Binder Design Against a Chryseobacterium META Domain

The binder covered an exposed strand of the META domain from Chryseobacterium, together with the adjoining loops and one face of a helix. This surface offered backbone groups for strand pairing, hydrophobic leucine and methionine side chains, and a run of polar and charged residues.

Target sequence: MIYLCFCLCIGCASVNGTEQHIHRQWMLVSYKDFPKEDLMNSKAEINLTKISDAGKIAGTAFMGCNRMFFNAEIKSKKRIEISGLGSTLMACEKMELESQFSKDFEKMKNFVIEGHFLTLYDEKGNKIKFVAADWD

Starting minibinder, 85 residues: QEYEILEAQFSGEKLSEIKKLLAKILKKLKEEGIKNLYIRIRPEKGEKPKYYLLYKNGKELLKKEKEEDVSFEEIVEALKEFLKQ

Here is the predicted structure of the unmutated complex.
Amino acid sequence: MIYLCFCLCIGCASVNGTEQHIHRQWMLVSYKDFPKEDLMNSKAEINLTKISDAGKIAGTAFMGCNRMFFNAEIKSKKRIEISGLGSTLMACEKMELESQFSKDFEKMKNFVIEGHFLTLYDEKGNKIKFVAADWD
Amino acid sequence: QEYEILEAQFSGEKLSEIKKLLAKILKKLKEEGIKNLYIRIRPEKGEKPKYYLLYKNGKELLKKEKEEDVSFEEIVEALKEFLKQ
Repeated sequence: MIYLCFCLCIGCASVNGTEQHIHRQWMLVSYKDFPKEDLMNSKAEINLTKISDAGKIAGTAFMGCNRMFFNAEIKSKKRIEISGLGSTLMACEKMELESQFSKDFEKMKNFVIEGHFLTLYDEKGNKIKFVAADWD
Repeated sequence: QEYEILEAQFSGEKLSEIKKLLAKILKKLKEEGIKNLYIRIRPEKGEKPKYYLLYKNGKELLKKEKEEDVSFEEIVEALKEFLKQ
């Protein structure tokens, strides 16, 4: 008659695999021939931290001017589906990064996480590379 | 009355085309001291969108009335028409 409550102490103690999660804020560090300093100065980013009620990533992006939004779904260990791309429609003096990103981002079909880096790939092998914003 | 910035959902290639056109318009108007240009669909809070606008420094540049949602083609046509003036 020892009903010892095993359920109490267990779950928390064994969880140490928090890395490799895609659900982070990601700062853009490599994309096409854009100078890295320009990427950093624009504070270019995507944010994958929020999950919608439907269980998909409710994503946002900022590439220097407009606020962008999208849905993302992790299809497998290496596959991502990006859909529903939307944007505010403002004009700024520097729009080239954002315009190119708008065109290319929905084409990304695969991802790899290596430490604190996220790399997205399209079917042609073109890459967009990010670093986790909370890496310190 | 406060304005809302348009949020549009189109393919990435369509969004890119719109953004390129907006950048060209801003470049053309830069000598007039214009700092910001944006599109807005809703003229008043709480009503359905009936038109879209281009703005500079909070002032209306172009107004087009609609009874329905604004299509991609209508946005592009309005922007190209503005560029021709």

All structures and binding effects described here came from computation rather than measurement. Each candidate was made from, and compared with, the best design so far, called the incumbent. Mutated residues belong to the binder, and their contact partners to the target.

Candidate 1 combined K19Y, L37Q and I39V. K19, on the first helix, had hydrogen-bonded to target S87 and S102, lain against M95 and formed a salt bridge with E98. L37 and I39, on the third strand, had paired backbones with A91 and L89, respectively. The trio was flagged as a possible no-op for predicted affinity, and the incumbent stayed. Y19 kept the S87 bond and spread onto N66, M68 and S99, while Q37 left the interface and V39 took over the A91 pairing. Gains and losses may have balanced.

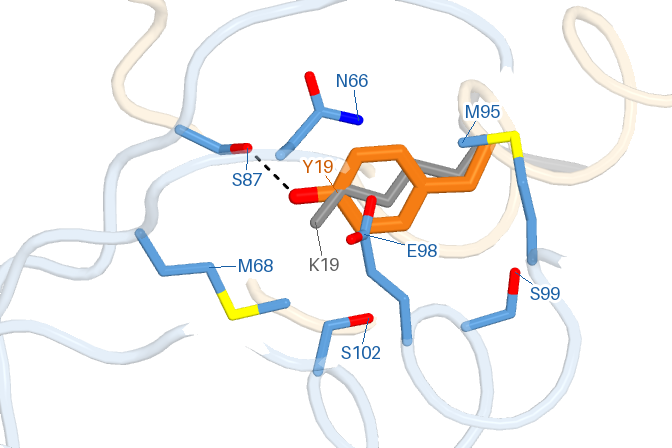
K19Y near target S87, M95 and E98, with the old side chain gray, the new one orange and target residues blue. Each close-up shows one of several predicted models, with close polar atoms joined by dashes; some don't hold up in repeat predictions, and the text doesn't count them.

Candidate 2 carried K19I, putting a branched hydrocarbon where lysine had bonded to target S87, E98 and S102. The call was that predicted binding was sharply down. No reliable pose emerged, perhaps because isoleucine lacks the reach and polar tip that lysine and tyrosine share.

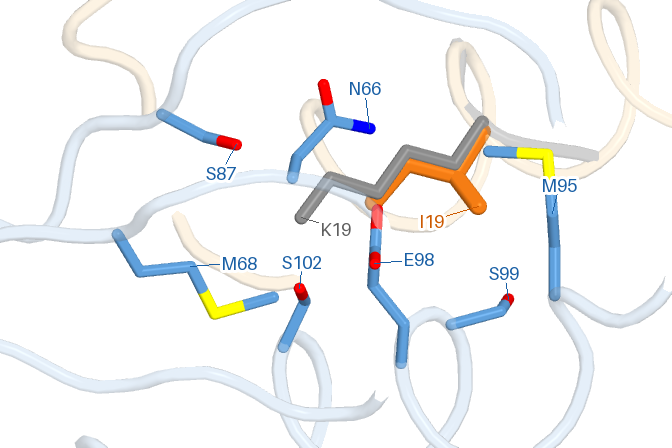
K19I beside target S87, E98 and S102.

Candidate 3 carried S16Q. This first-helix serine had hydrogen-bonded to the backbone of target S99 and touched K103. When the mutation was modeled, the complex was strongly destabilized. The binder could not be placed with confidence, suggesting that glutamine was too long for the space between the helices.

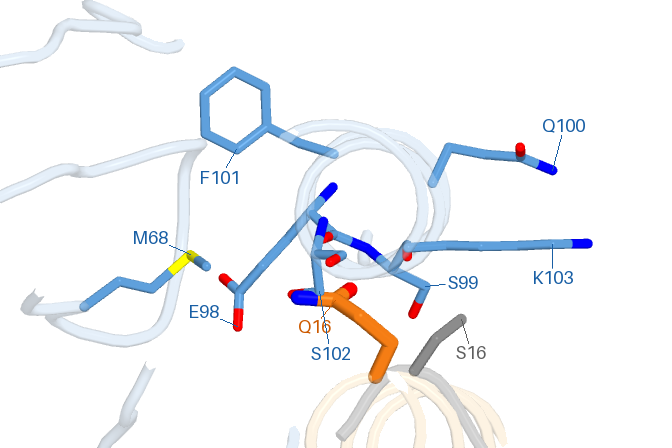
S16Q overlaid on the earlier pose, near target S99, S102 and K103.

Candidate 4 combined Q9N, L15W and L37W. Q9, on the second strand, had touched target G84; helical L15 had covered L85, G86 and S87; and L37 had paired with A91. The set was flagged for a large predicted affinity loss. Its contacts were unresolved. Tryptophan may have crowded the target strand, but no single mutation could be blamed.

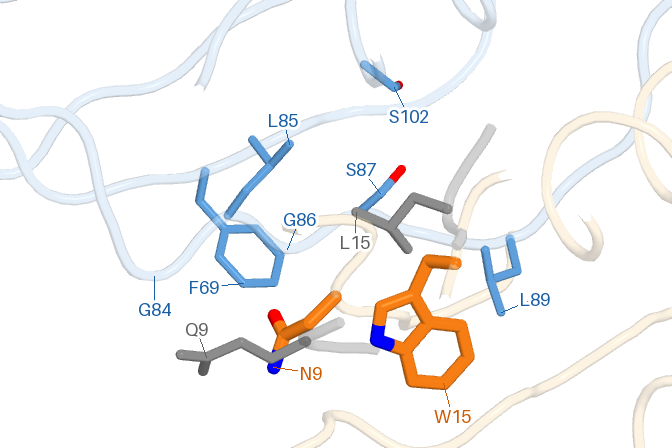
L15W and Q9N overlaid on the earlier pose, along target G84 to S87.

Candidate 5 combined G12N, L22F and Y38V. On the first helix, the G12 backbone had bonded to target E106, and L22 had rested against L89 and A91. Y38, on the third strand, had touched M90. The call was that expected binding was far down. No dependable complex formed in the model, and added bulk on the helix could not be separated from reduced cover over M90 as a cause.

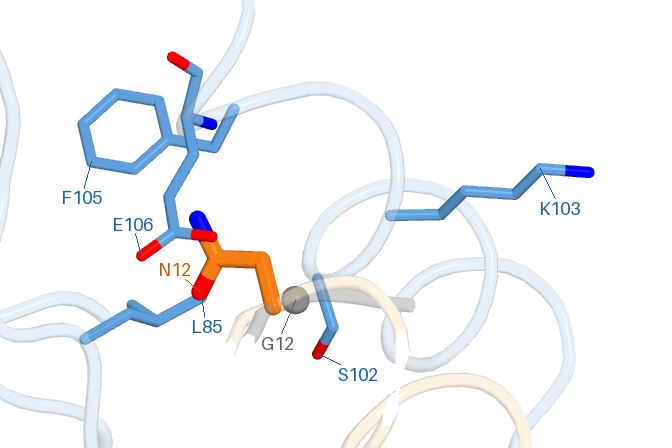
G12N overlaid on the earlier pose, near target L85, S102 and E106.

Candidate 6 carried G12A, adding only a methyl group where glycine had bonded to target E106. When it was modeled, the complex was severely destabilized. With no trustworthy pose to inspect, the likely explanation was that the helix approached the target too closely to admit a side chain.

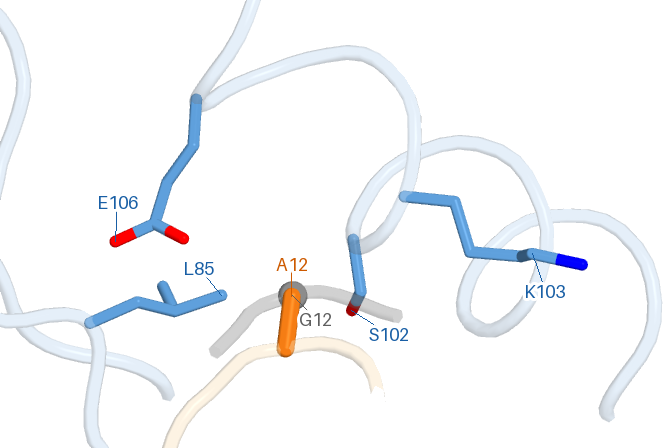
G12A beside target L85, S102 and E106.

Candidate 7 carried K20S, shortening a first-helix lysine that had leaned on target S99. It was flagged as leaving predicted affinity about level, and was not retained. S20 hydrogen-bonded to S99, and binder S16 added bonds to the same residue. Such bonds compete with water, which may explain their lack of net benefit.

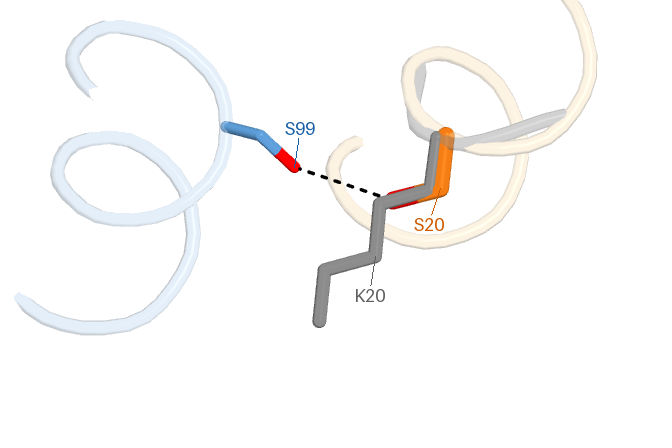
K20S beside target S99.

Candidate 8 carried G12S, placing a small polar side chain at the backbone contact with target E106. The call was that computed binding was steeply down. No pose was convincing. As with alanine, lack of room seemed the likeliest cause, and a hydroxyl group did not compensate.

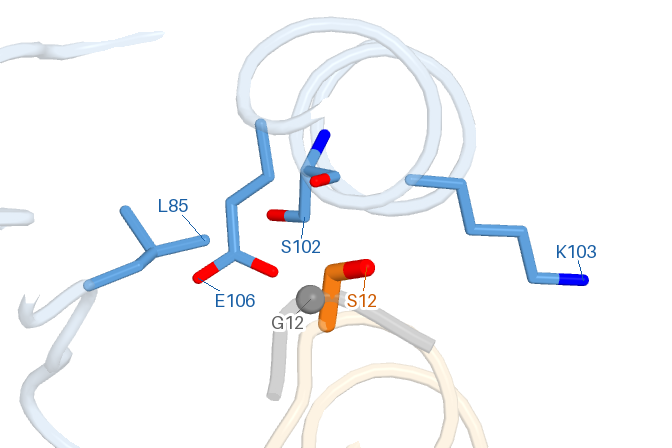
G12S near target S102, K103 and E106.

Candidate 9 carried Q9R, replacing the strand glutamine that had lain against target G84. When it was modeled, the complex was greatly destabilized. The binding geometry was left uncertain, although arginine's length and charge may have suited this close backbone contact poorly.

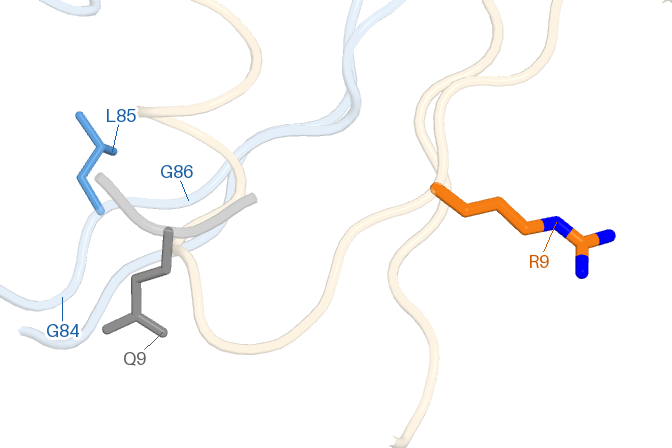
Q9R overlaid on the earlier pose, near target G84, L85 and G86.

Candidate 10 carried E60L, at a fifth-strand position that had made no persistent target contact. It was flagged for a predicted affinity gain and became the incumbent. L60 made no lasting contact either, though binder Q9 now touched target F69. The contacts did not readily explain the gain; leucine may have favored the binder's own sheet.

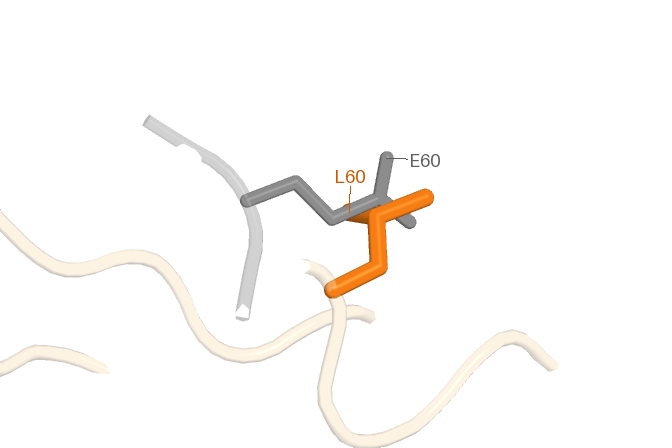
E60L, with no target residue close enough to be drawn.

Candidate 11 added L6I to the new incumbent. This loop leucine had both paired backbones with target L89 and nestled against it. The call was that predicted binding was far down. No credible pose was obtained, and the contacts gave no clear reason why so conservative a mutation cost so much in this background.

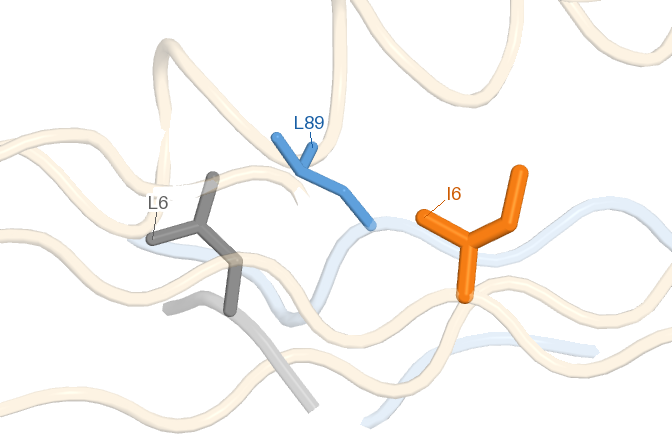
L6I overlaid on the earlier pose, beside target L89.

Candidate 12 carried K19N, shortening the side chain that had reached target S87, M95, E98 and S102. When it was modeled, the complex was destabilized. N19 touched M95 and hydrogen-bonded to E98, but the salt bridge and both serine bonds disappeared, as did the contact of binder I18 with L89. Asparagine apparently supplied polarity without enough reach.

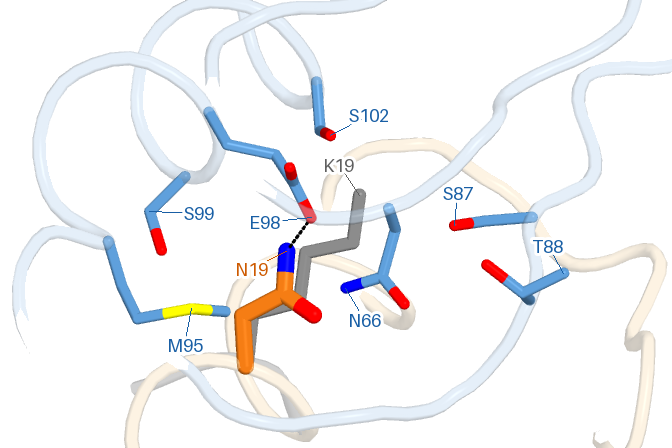
K19N among target S87, M95, E98 and S102.

Candidate 13 carried L22F alone. In the incumbent, this helical leucine had fitted against target L89, M90 and A91. The mutation was flagged for a large loss of predicted affinity. No new contacts could be assigned reliably. The rigid ring probably fitted the space less well than leucine, although both are hydrophobic.

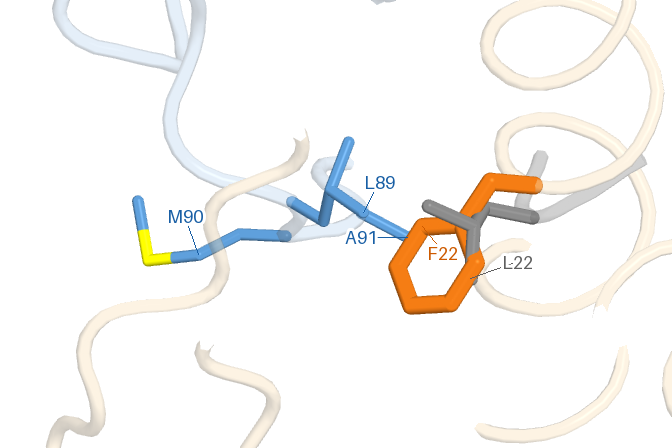
L22F overlaid on the earlier pose, near target L89, M90 and A91.

Candidate 14 combined E13I, S16V and A23E along the first helix. E13 had formed a salt bridge with target K107, S16 had bonded to the S99 backbone, and A23 had touched M95. The call was that expected binding was sharply down. The pose was unresolved. Removing two polar interactions and placing a charge beside methionine were all plausible contributors.

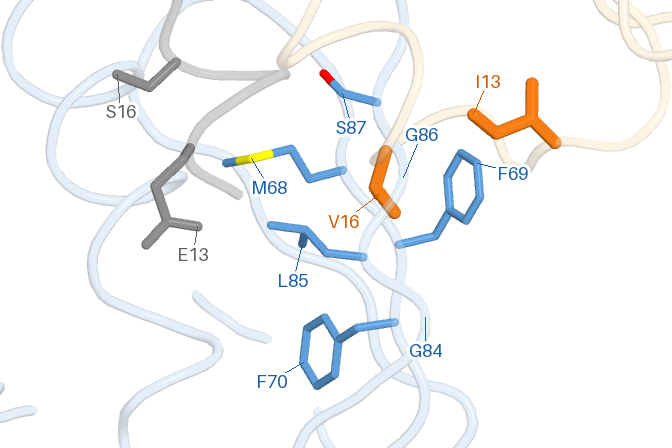
S16V and E13I overlaid on the earlier pose, with target F69 and G84 to S87.

Candidate 15 carried L37K, replacing the third-strand leucine that had paired with and rested on target A91. When it was modeled, the complex was stabilized, and L37K joined E60L in the incumbent. K37 had no sustained target contact, while binder K59 now touched C92 and K19 touched N66. The contacts of binder Q9 with F69, E13 with K107 and S16 with the S99 backbone dropped out, and K20 sat near the like charge of target K103. The benefit was probably indirect, perhaps a shift in how the sheet met the target.

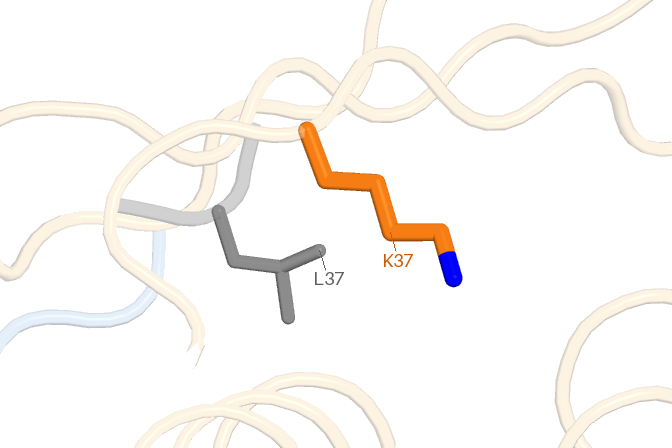
L37K, with the old binder overlaid on the new pose and no target residue close enough to be drawn.

Candidate 16 combined L6I, K20E and L61Y. L6 had paired with target L89, K20 had lain near K103, and L61, on the fifth strand, had touched M90. The set was flagged for a predicted affinity gain and became the incumbent. I6 and Y61 preserved their predecessors' contacts, and E20 hydrogen-bonded to S99. Binder S16 gained a bond to the S99 backbone, K19 one to S102, and A23 a contact with M95. Relief of charge repulsion may have helped, but neither K20E nor L61Y was tested alone. L6I, harmful by itself earlier, was tolerated in this setting.

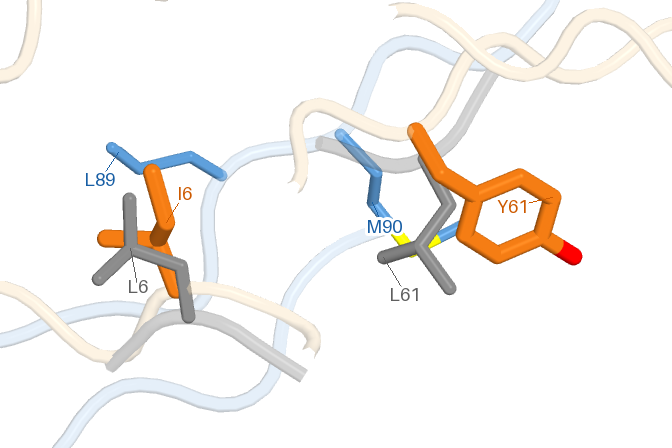
L6I and L61Y beside target L89 and M90.

Candidate 16 was the best design overall. It carried L6I, K20E, L37K, E60L and L61Y, and its predicted binding was far better than that of the start.

Final sequence: QEYEIIEAQFSGEKLSEIKELLAKILKKLKEEGIKNKYIRIRPEKGEKPKYYLLYKNGKLYLKKEKEEDVSFEEIVEALKEFLKQ

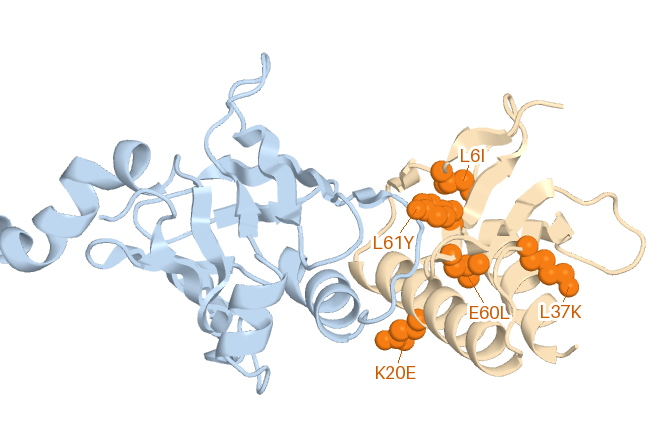
The final complex, with the target pale blue, the binder pale orange and side chains that differ from the start as orange spheres.

The predictions favored a binder that paired backbones with the target: finally, A8 with target S87, I6 and L62 with L89, and L60 with A91. Binder L15, I18, L22, L26 and Y61 supplied hydrophobic cover along the same stretch. Against the target helix, the models preferred glycine at binder position 12, a small hydrogen-bonding serine at 16, and a long, polar-tipped residue at 19, where lysine reached S87, E98 and S102. Glutamate at 20 belonged to the best combination, and binder E13 and K30 formed flanking salt bridges with target K107 and E93. Leucine at 60 and lysine at 37 each helped, apparently indirectly.

The predictions argued against adding a side chain at 12, lengthening 16, shortening 19, or placing arginine at 9 or phenylalanine at 22. Isoleucine at 6 was acceptable only alongside other mutations, so even a conservative change had to be judged in its own background.